Target, a DUF3850 domain-containing protein from the Alteromonas/Salinimonas group: MKIQIVLTDGAIRNSYINLRGHLDKFADRFIGAADMTRKGQYLKLDVGSGVSFETDVCGKHQRFRNRSVLKVLNDRFNFVAGDVLVIEQLTEGNWKVSIA

Starting nanobody: QVQLQESGGGLVQAGGSLRLSCAASGTIVSDDVMGWYRQAPGKQREWVAGILENGITAYADFVKGRFTISRDNAKNTVFLQMNSLKPEDTAVYYCNRLGADRRNRHSPWGKGTQVTVSS

A model of the two together, with the target as the first chain:
């Protein structure tokens, strides 16, 4: 399963990966409750080069909660608005994030 | 091979509206991420708007609610409705597919469509 995300200026500035329209692609256990104080189970995001992160999905904001994911990728790729991320499911709890 | 043809540009007074069209072949617009870009003289081409395969839209900050991207899957066509146009919107507008590797840009740019907004 693959998801494609278009990065906006706001997403780049604030280092978030917007999952709006894609929450149904994650098992419910990985989605934190609408209350930001209750996290879901962590999934693993492989960002290449031997680097991975753990995060849940924030249901309220529809984003990966861990902002370091995009920050590391932006340090490598120097994103501009309109760039596309590809988020590919490897297993139910293991995903790969790359640039399109 | 993907081919993209933009149309709908023209001369319009500030505050006016235009609707741009992008006819695509060699790809299915509903299966990919499609977008609009623009390039003014002496400036780099910049992203304007995008539409995801699931229909979710995204816009550059400068759009500020004035433009709406949409698509017609039966016609394999993407649109950009442009309202409240400003002289700063004067540019050649291009569409493209946004799902390929950024380093591997095999979809050629079309000729674009000129939008000129007079004050």
């Amino acid at each position: 399963m693959k998801i494609q995300i278009v990065l906006t200026d706001g997403a780049i500035r604030n280092s978030y990966i917007n999952l709006r329209g894609h929450l149904d692609k994650f098992a419910d256990r990985f989605i934190g409750a609408a209350d930001m104080t209750r996290k879901g189970q962590y999934l693993k995001l492989d960002v290449g080069s031997g680097v991975s992160f753990e995060t849940d999905v924030c249901g309220k904001h529809q984003r990966f909660r861990n902002r370091s994911v995009l920050k590391v990728l932006n340090d490598r790729f120097n994103f501009v608005a309109g760039d596309v991320l590809v988020i590919e499911q490897l297993t139910e709890g293991n995903w790969k994030v790359s640039i399109a | 091979q993907v081919q993209l043809q933009e149309s709908g540009g023209g001369l319009v007074q500030a505050g006016g509206s235009l609707r741009l069209s992008c006819a695509a072949s060699g790809t299915i617009v509903s299966d990919d991420v499609m977008g609009w870009y623009r390039q003014a003289p002496g400036k780099q081409r910049e992203w304007v708007a995008g539409i995801l395969e699931n229909g979710i839209t995204a816009y550059a900050d400068f759009v500020k609610g004035r433009f709406t991207i949409s698509r017609d899957n039966a016609k394999n066509t993407v649109f950009l409705q442009m309202n409240s146009l400003k002289p700063e919107d004067t540019a050649v507008y291009y569409c493209n597919r946004l799902g390929a590797d950024r380093r591997n840009r095999h979809s050629p740019w079309g000729k674009g469509t000129q939008v000129t907004v007079s004050s």

The site centres on the target's strand residues Gln4, Val6 and Val84, met by the nanobody's Val33 (CDR1), Leu52 (CDR2) and Leu98 (CDR3), respectively. Framework Trp47 covers target Val6, Thr8, Ala81 and Gly82, while nanobody Asp61 and Arg102 form salt bridges with target Arg13 and Asp83.

All structures and binding effects here are computed rather than measured, so they may be mistaken. Numbering is sequential along each chain, and residues belong to the nanobody unless marked as the target's.

### Step 1: L52T

Leu52 rests against target Val6. With threonine there, the design is predicted to bind far more tightly and becomes the running best. Thr52 only grazes target Gln4 and Val6, but Asp31 gains a backbone hydrogen bond to target Gln4, Val33 reaches target Val84, and Asp61 loses its hold on target Asp9. The smaller side chain probably lets CDR1 settle closer.

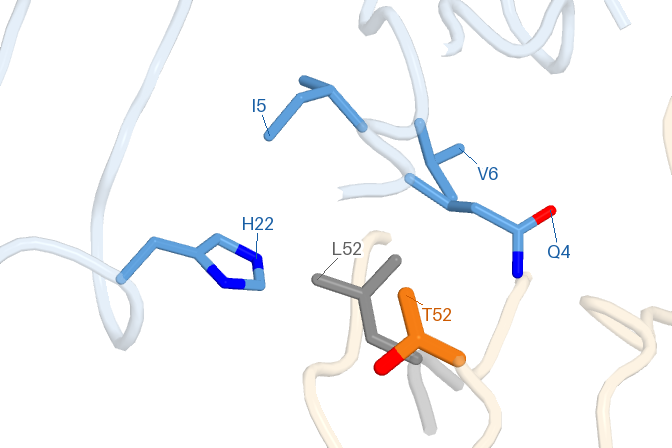
L52T, with the old side chain gray, the new one orange, and target Gln4, Ile5, Val6 and His22 blue. Here and below, any dashes link polar atoms that lie close in one sampled model; the text goes by what most predictions agree on, which may be fewer bonds.

### Step 2: I56Y and R103G

Ile56 in CDR2 brushes target Arg20, Gly21 and His22, and Arg103 in CDR3 touches target Ala100. The pair is predicted to be damaging and is dropped. Tyr56 leans on target Arg20, Thr57 loses its backbone hydrogen bond to that residue, and Gly103 makes no lasting contact. The ring may displace CDR2, though either edit could be responsible.

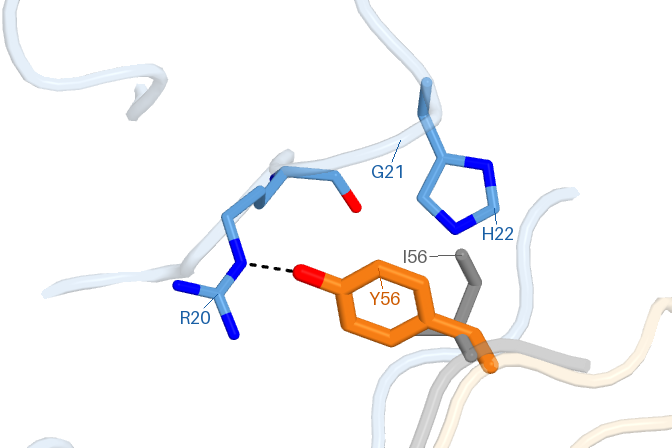
I56Y beside target Arg20, Gly21 and His22.

### Step 3: A58T

Ala58 in CDR2 sits on target Val6. Threonine is predicted to be tolerated, without benefit, so alanine stays. Thr58 keeps that contact. New Ile56 packing against target Gly21 and His22 may offset losing the Asp31 hydrogen bond and Asp61 salt bridge.

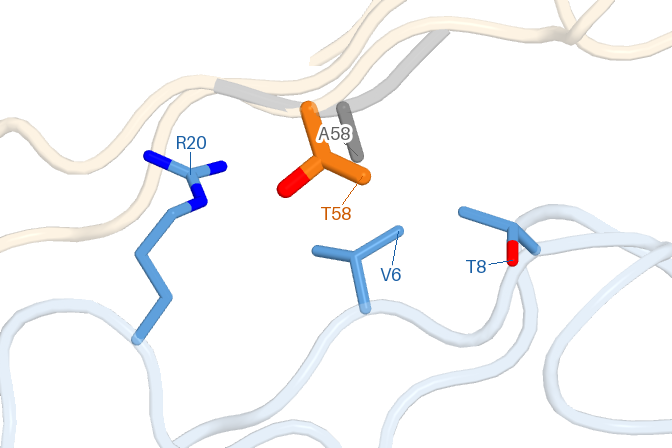
A58T with target Val6, Thr8 and Arg20.

### Step 4: L98F and R103K

Leu98 spans target Val6 and Val84, while Arg103 meets target Ala100. This variant is predicted to bind more weakly and is set aside. Phe98 trades target Val6 for Gly82, Lys103 has no stable partner, and Arg102 loses its salt bridge and a hydrogen bond. The ring may fit the two valines less well.

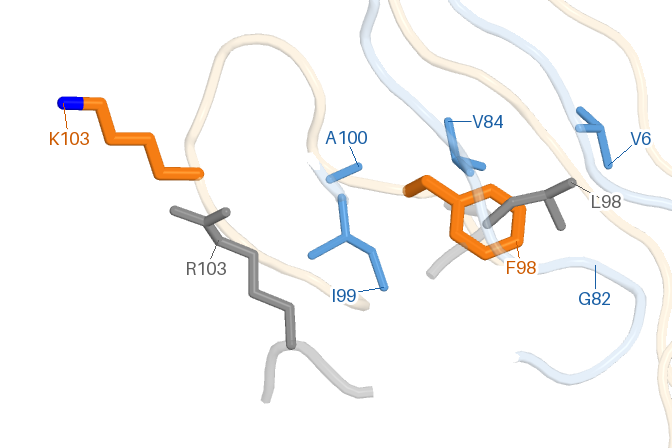
L98F and R103K with target Val6, Gly82, Val84, Ile99 and Ala100.

### Step 5: D31S

Asp31 hydrogen-bonds to target Gln4 through its backbone. Predicted binding is essentially unchanged, and the running best stands. Ser31 makes the same bond, which presumably depends little on the side chain.

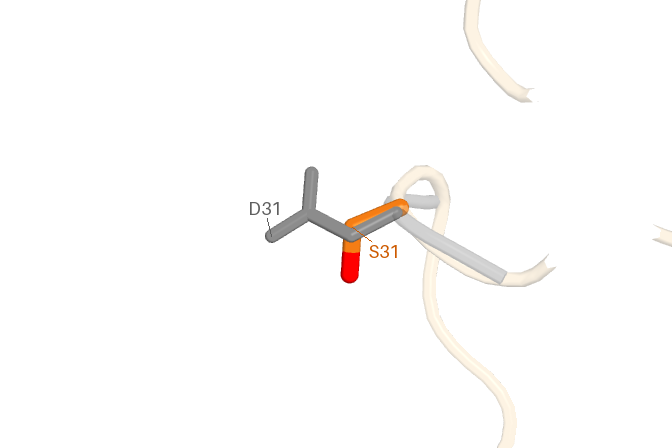
D31S, with no target residue near enough to draw.

### Step 6: R102Y

Arg102 pairs with target Asp83, touches target Ile99 and hydrogen-bonds to the backbone of target Phe77 and Asn78. The edit is predicted to be neutral and is not kept. Tyr102 holds none of these contacts, so they apparently contribute little overall, perhaps because water competes for the polar groups.

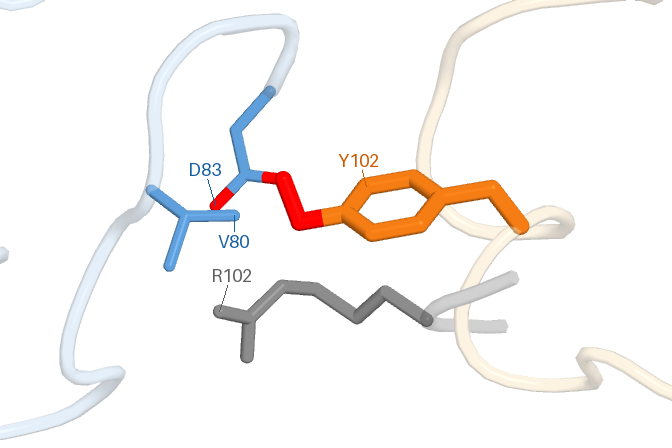
R102Y near target Val80 and Asp83, with the old binder laid onto the new pose.

### Step 7: A58V

Ala58, against target Val6, now becomes valine. Much weaker binding is predicted, so alanine remains. The nanobody shifts, Val58 has no settled contact, and Asp31 loses its hydrogen bond. Similarly sized threonine is tolerated, so bulk alone does not explain this.

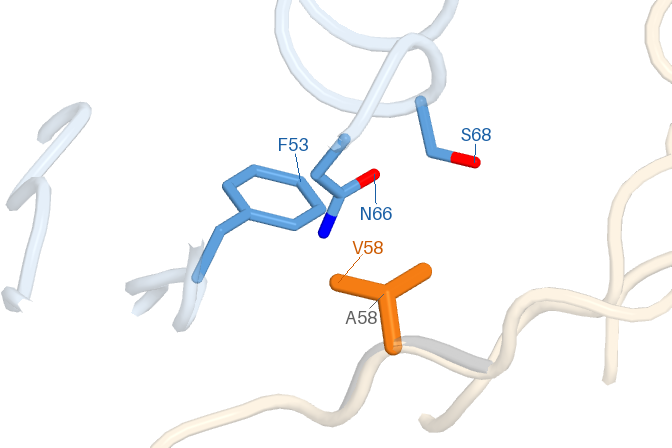
A58V near target Phe53, Asn66 and Ser68, with the old binder laid onto the new pose.

### Step 8: E53T and N54E

In CDR2, Glu53 hydrogen-bonds to target Gln4, and Asn54 skims target His22 and Lys25. Together the edits are predicted to be advantageous, and both join the running best. Thr53 keeps a hydrogen bond to target Gln4, adds a backbone one, and packs against it, as does Thr52. Glu54 forms a salt bridge with target Lys25. Either change could supply the gain.

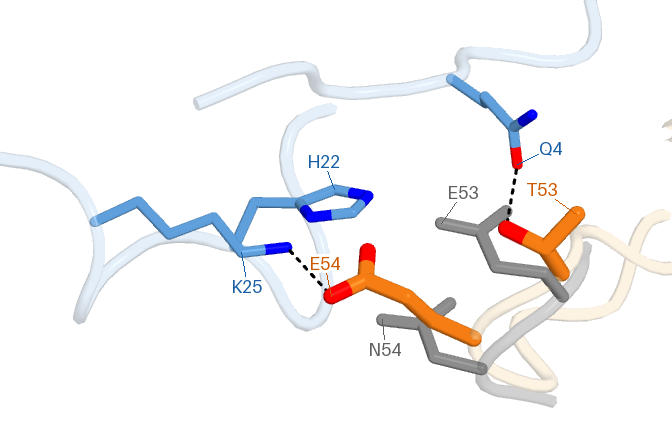
E53T and N54E with target Gln4, His22 and Lys25.

### Step 9: D101R and R103K

Asp101 in CDR3 has no regular partner. Arg103 touches target Ile99 and Ala100, hydrogen-bonding to the latter's backbone. Predicted binding stays level, and neither edit is retained. Arg101 reaches target Val80 and forms a salt bridge with target Asp83, but Lys103 keeps only the packing against target Ala100, and Leu98 leaves target Gly82 and Val84. Gains and losses plausibly cancel.

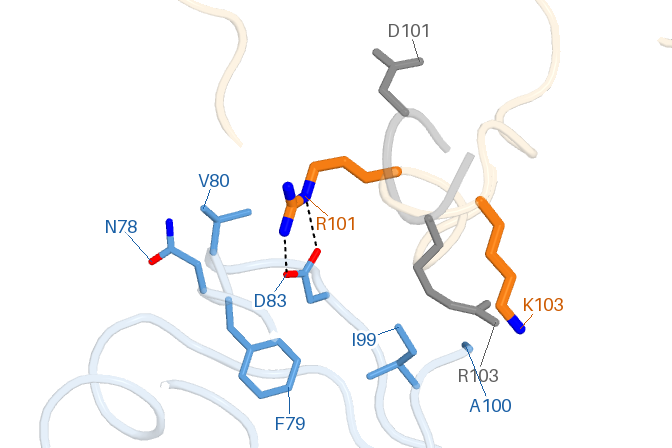
D101R and R103K with target Val80, Asp83, Ile99 and Ala100.

### Step 10: R103K

Arg103, lying against target Ile99 and Ala100, is now changed alone. Lysine is predicted to make no real difference and is not adopted. It loses those contacts, while Arg105 picks up a hydrogen bond to the backbone of target Ala100. This points toward L98F as the problem in step 4, although the background differs.

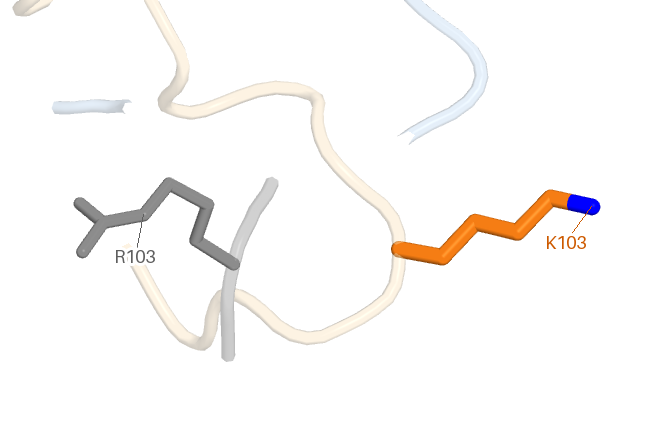
R103K, with the old binder laid onto the new pose and no target residue in range.

### Step 11: E54W

Glu54 holds the salt bridge to target Lys25. The tryptophan variant is predicted to bind more tightly and takes over as the running best. Trp54 lies against target Met1, Ile3, His22 and Lys25 and hydrogen-bonds to the backbone of target Lys2. Covering this broad patch likely outweighs losing the salt bridges from Glu54 and Asp61.

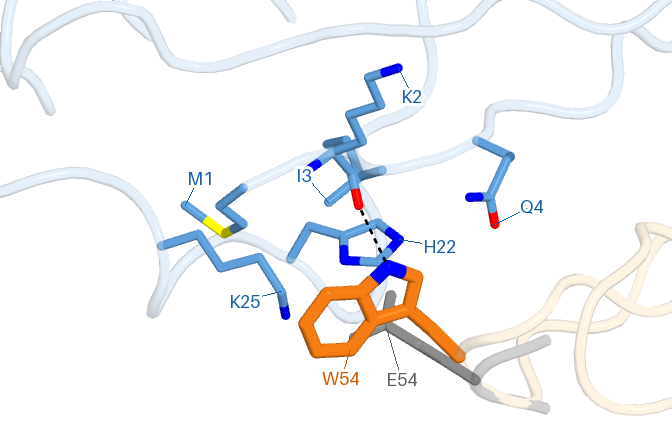
E54W among target Met1, Lys2, Ile3, Gln4, His22 and Lys25.

### Step 12: I56N and L98Y

Ile56 covers target Gly21 and His22, and Leu98 covers target Val6 and Val84. The combination is predicted to be severely damaging and is discarded. Asn56 hydrogen-bonds to target His22, Tyr98 makes only glancing contacts, and Trp47 loses target Thr8. Poorer nonpolar packing is a likely cause, at either position or both.

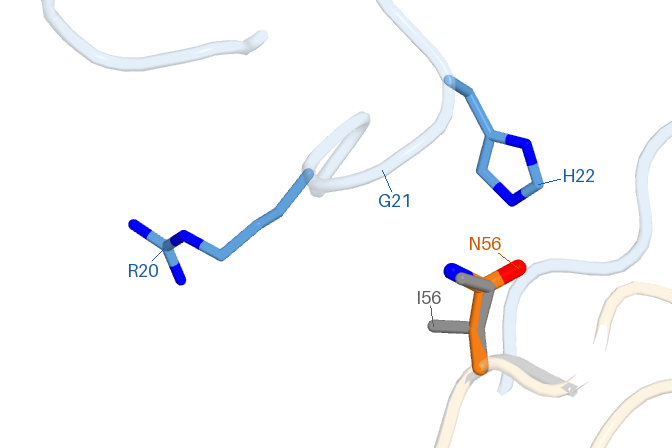
I56N beside target Arg20, Gly21 and His22.

### Step 13: V33T and I56L

Val33 contacts target Gln4 and Val84, while Ile56 contacts target Gly21 and His22. Binding is predicted to be far weaker, so neither edit carries forward. Both positions keep their partners, with Thr33 now hydrogen-bonding to target Gln4. However, Thr53 loses packing, and Trp54 loses target Met1 and Lys2. Small changes may therefore unsettle neighbouring contacts.

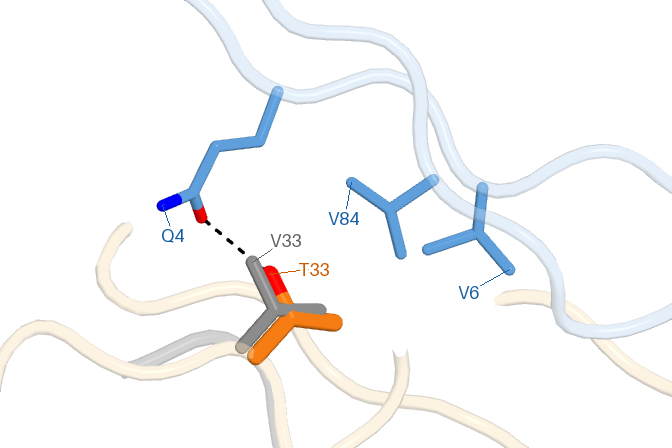
V33T with target Gln4, Val6 and Val84.

### Step 14: L98P

Leu98 bridges target Val6 and Val84. Proline is predicted to be damaging, and leucine stays. Pro98 retains only target Val84, and Trp54 loses target Met1, Lys2 and Ile3. New contacts elsewhere in CDR3 apparently cannot compensate.

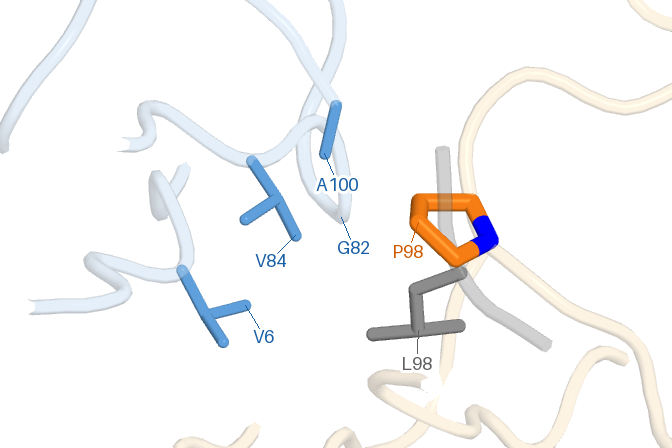
L98P with target Val6, Gly82, Val84 and Ala100.

### Step 15: I56K

Ile56 rests on target Gly21 and His22. With lysine, the design is predicted to bind much more weakly and is dropped. Lys56 keeps only target His22, and Trp54 again loses target Met1, Lys2 and Ile3. Isoleucine's shape may help hold the tryptophan in place.

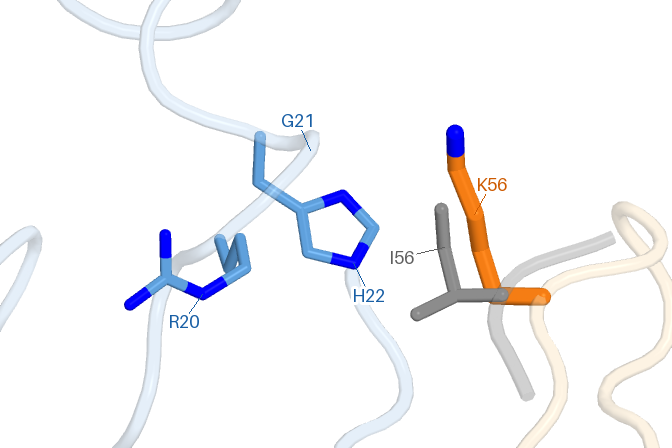
I56K beside target Arg20, Gly21 and His22.

### Step 16: V33F

Val33 sits against target Gln4 and Val84. Phenylalanine is predicted to be highly damaging, leaving the running best unchanged. No reliable binding pose emerges, so crowding by the ring is only a guess.

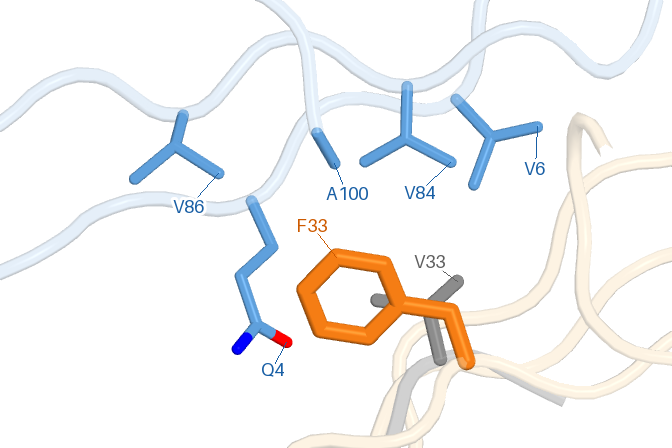
V33F with target Gln4, Val6, Val84, Val86 and Ala100.

### Step 17: T52L and W54D

Thr52 touches target Gln4, and Trp54 covers the patch around target Ile3 and His22. A large loss of binding is predicted, and both edits are rejected. Leu52 contacts target Gln4 and Val6, Asp54 scarcely reaches target His22, and Thr53 loses its backbone hydrogen bond and packing. Steps 1 and 11 suggest that both edits contribute.

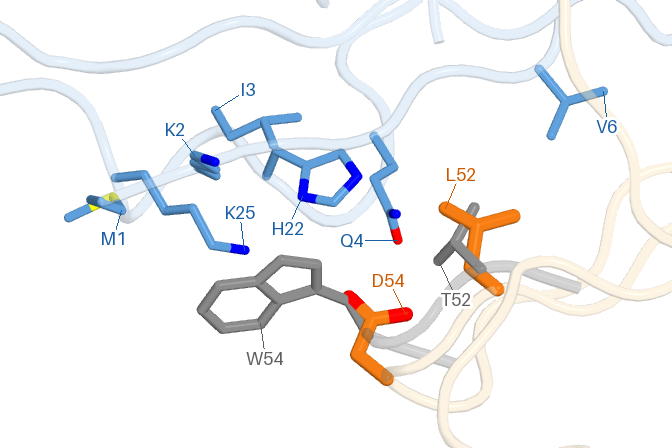
T52L and W54D with target Met1, Ile3, Gln4, Val6, His22 and Lys25.

### Step 18: R103E

Arg103 touches target Ala100. The charge reversal is predicted to be tolerated but brings no gain, so arginine stays. Glu103 makes no persistent contact, Arg105 takes over at target Ala100, and Asp61 regains its salt bridge. Charge here seems to matter little.

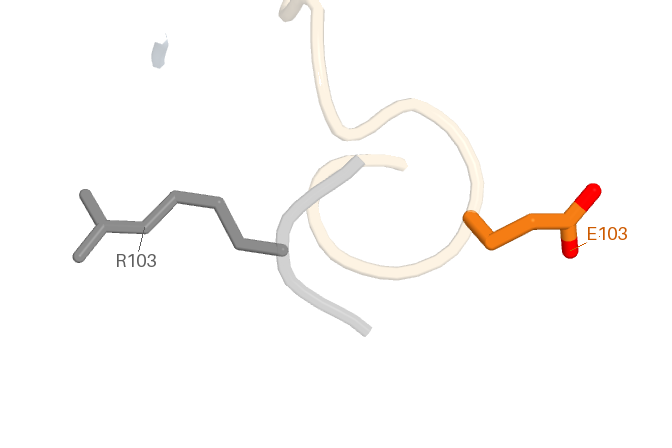
R103E, with the old binder laid onto the new pose and no target residue in range.

### What the predictions favor

The best design comes from step 11, carries L52T, E53T and N54W, and is predicted to bind far more tightly than the start.

Final sequence: QVQLQESGGGLVQAGGSLRLSCAASGTIVSDDVMGWYRQAPGKQREWVAGITTWGITAYADFVKGRFTISRDNAKNTVFLQMNSLKPEDTAVYYCNRLGADRRNRHSPWGKGTQVTVSS

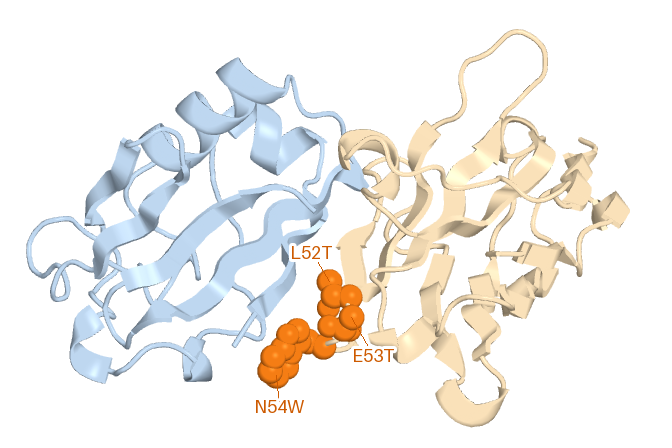
The final complex, with the target pale blue, the binder pale orange and the changed side chains as orange spheres.

The predictions favor compact threonines at binder positions 52 and 53 against target Gln4, and a large aromatic at 54 over target Met1, Ile3, His22 and Lys25. Around them, they favor closely fitting aliphatic side chains: Val33 and Leu98 on the target's strands, Ala58 on target Val6, and Ile56 on target Gly21 and His22. Trp47 also packs broadly, though no edit tests it.

The edits to avoid are phenylalanine at 33, lysine at 56, valine at 58 and proline at 98. Aromatics at 56 or 98 also look unfavorable, though only paired edits test them. Positions 31, 102 and 103 accept the single substitutions tried, and rearranging CDR3 charges brings no predicted gain, so preserving the packing around CDR2 and the target's valines comes first.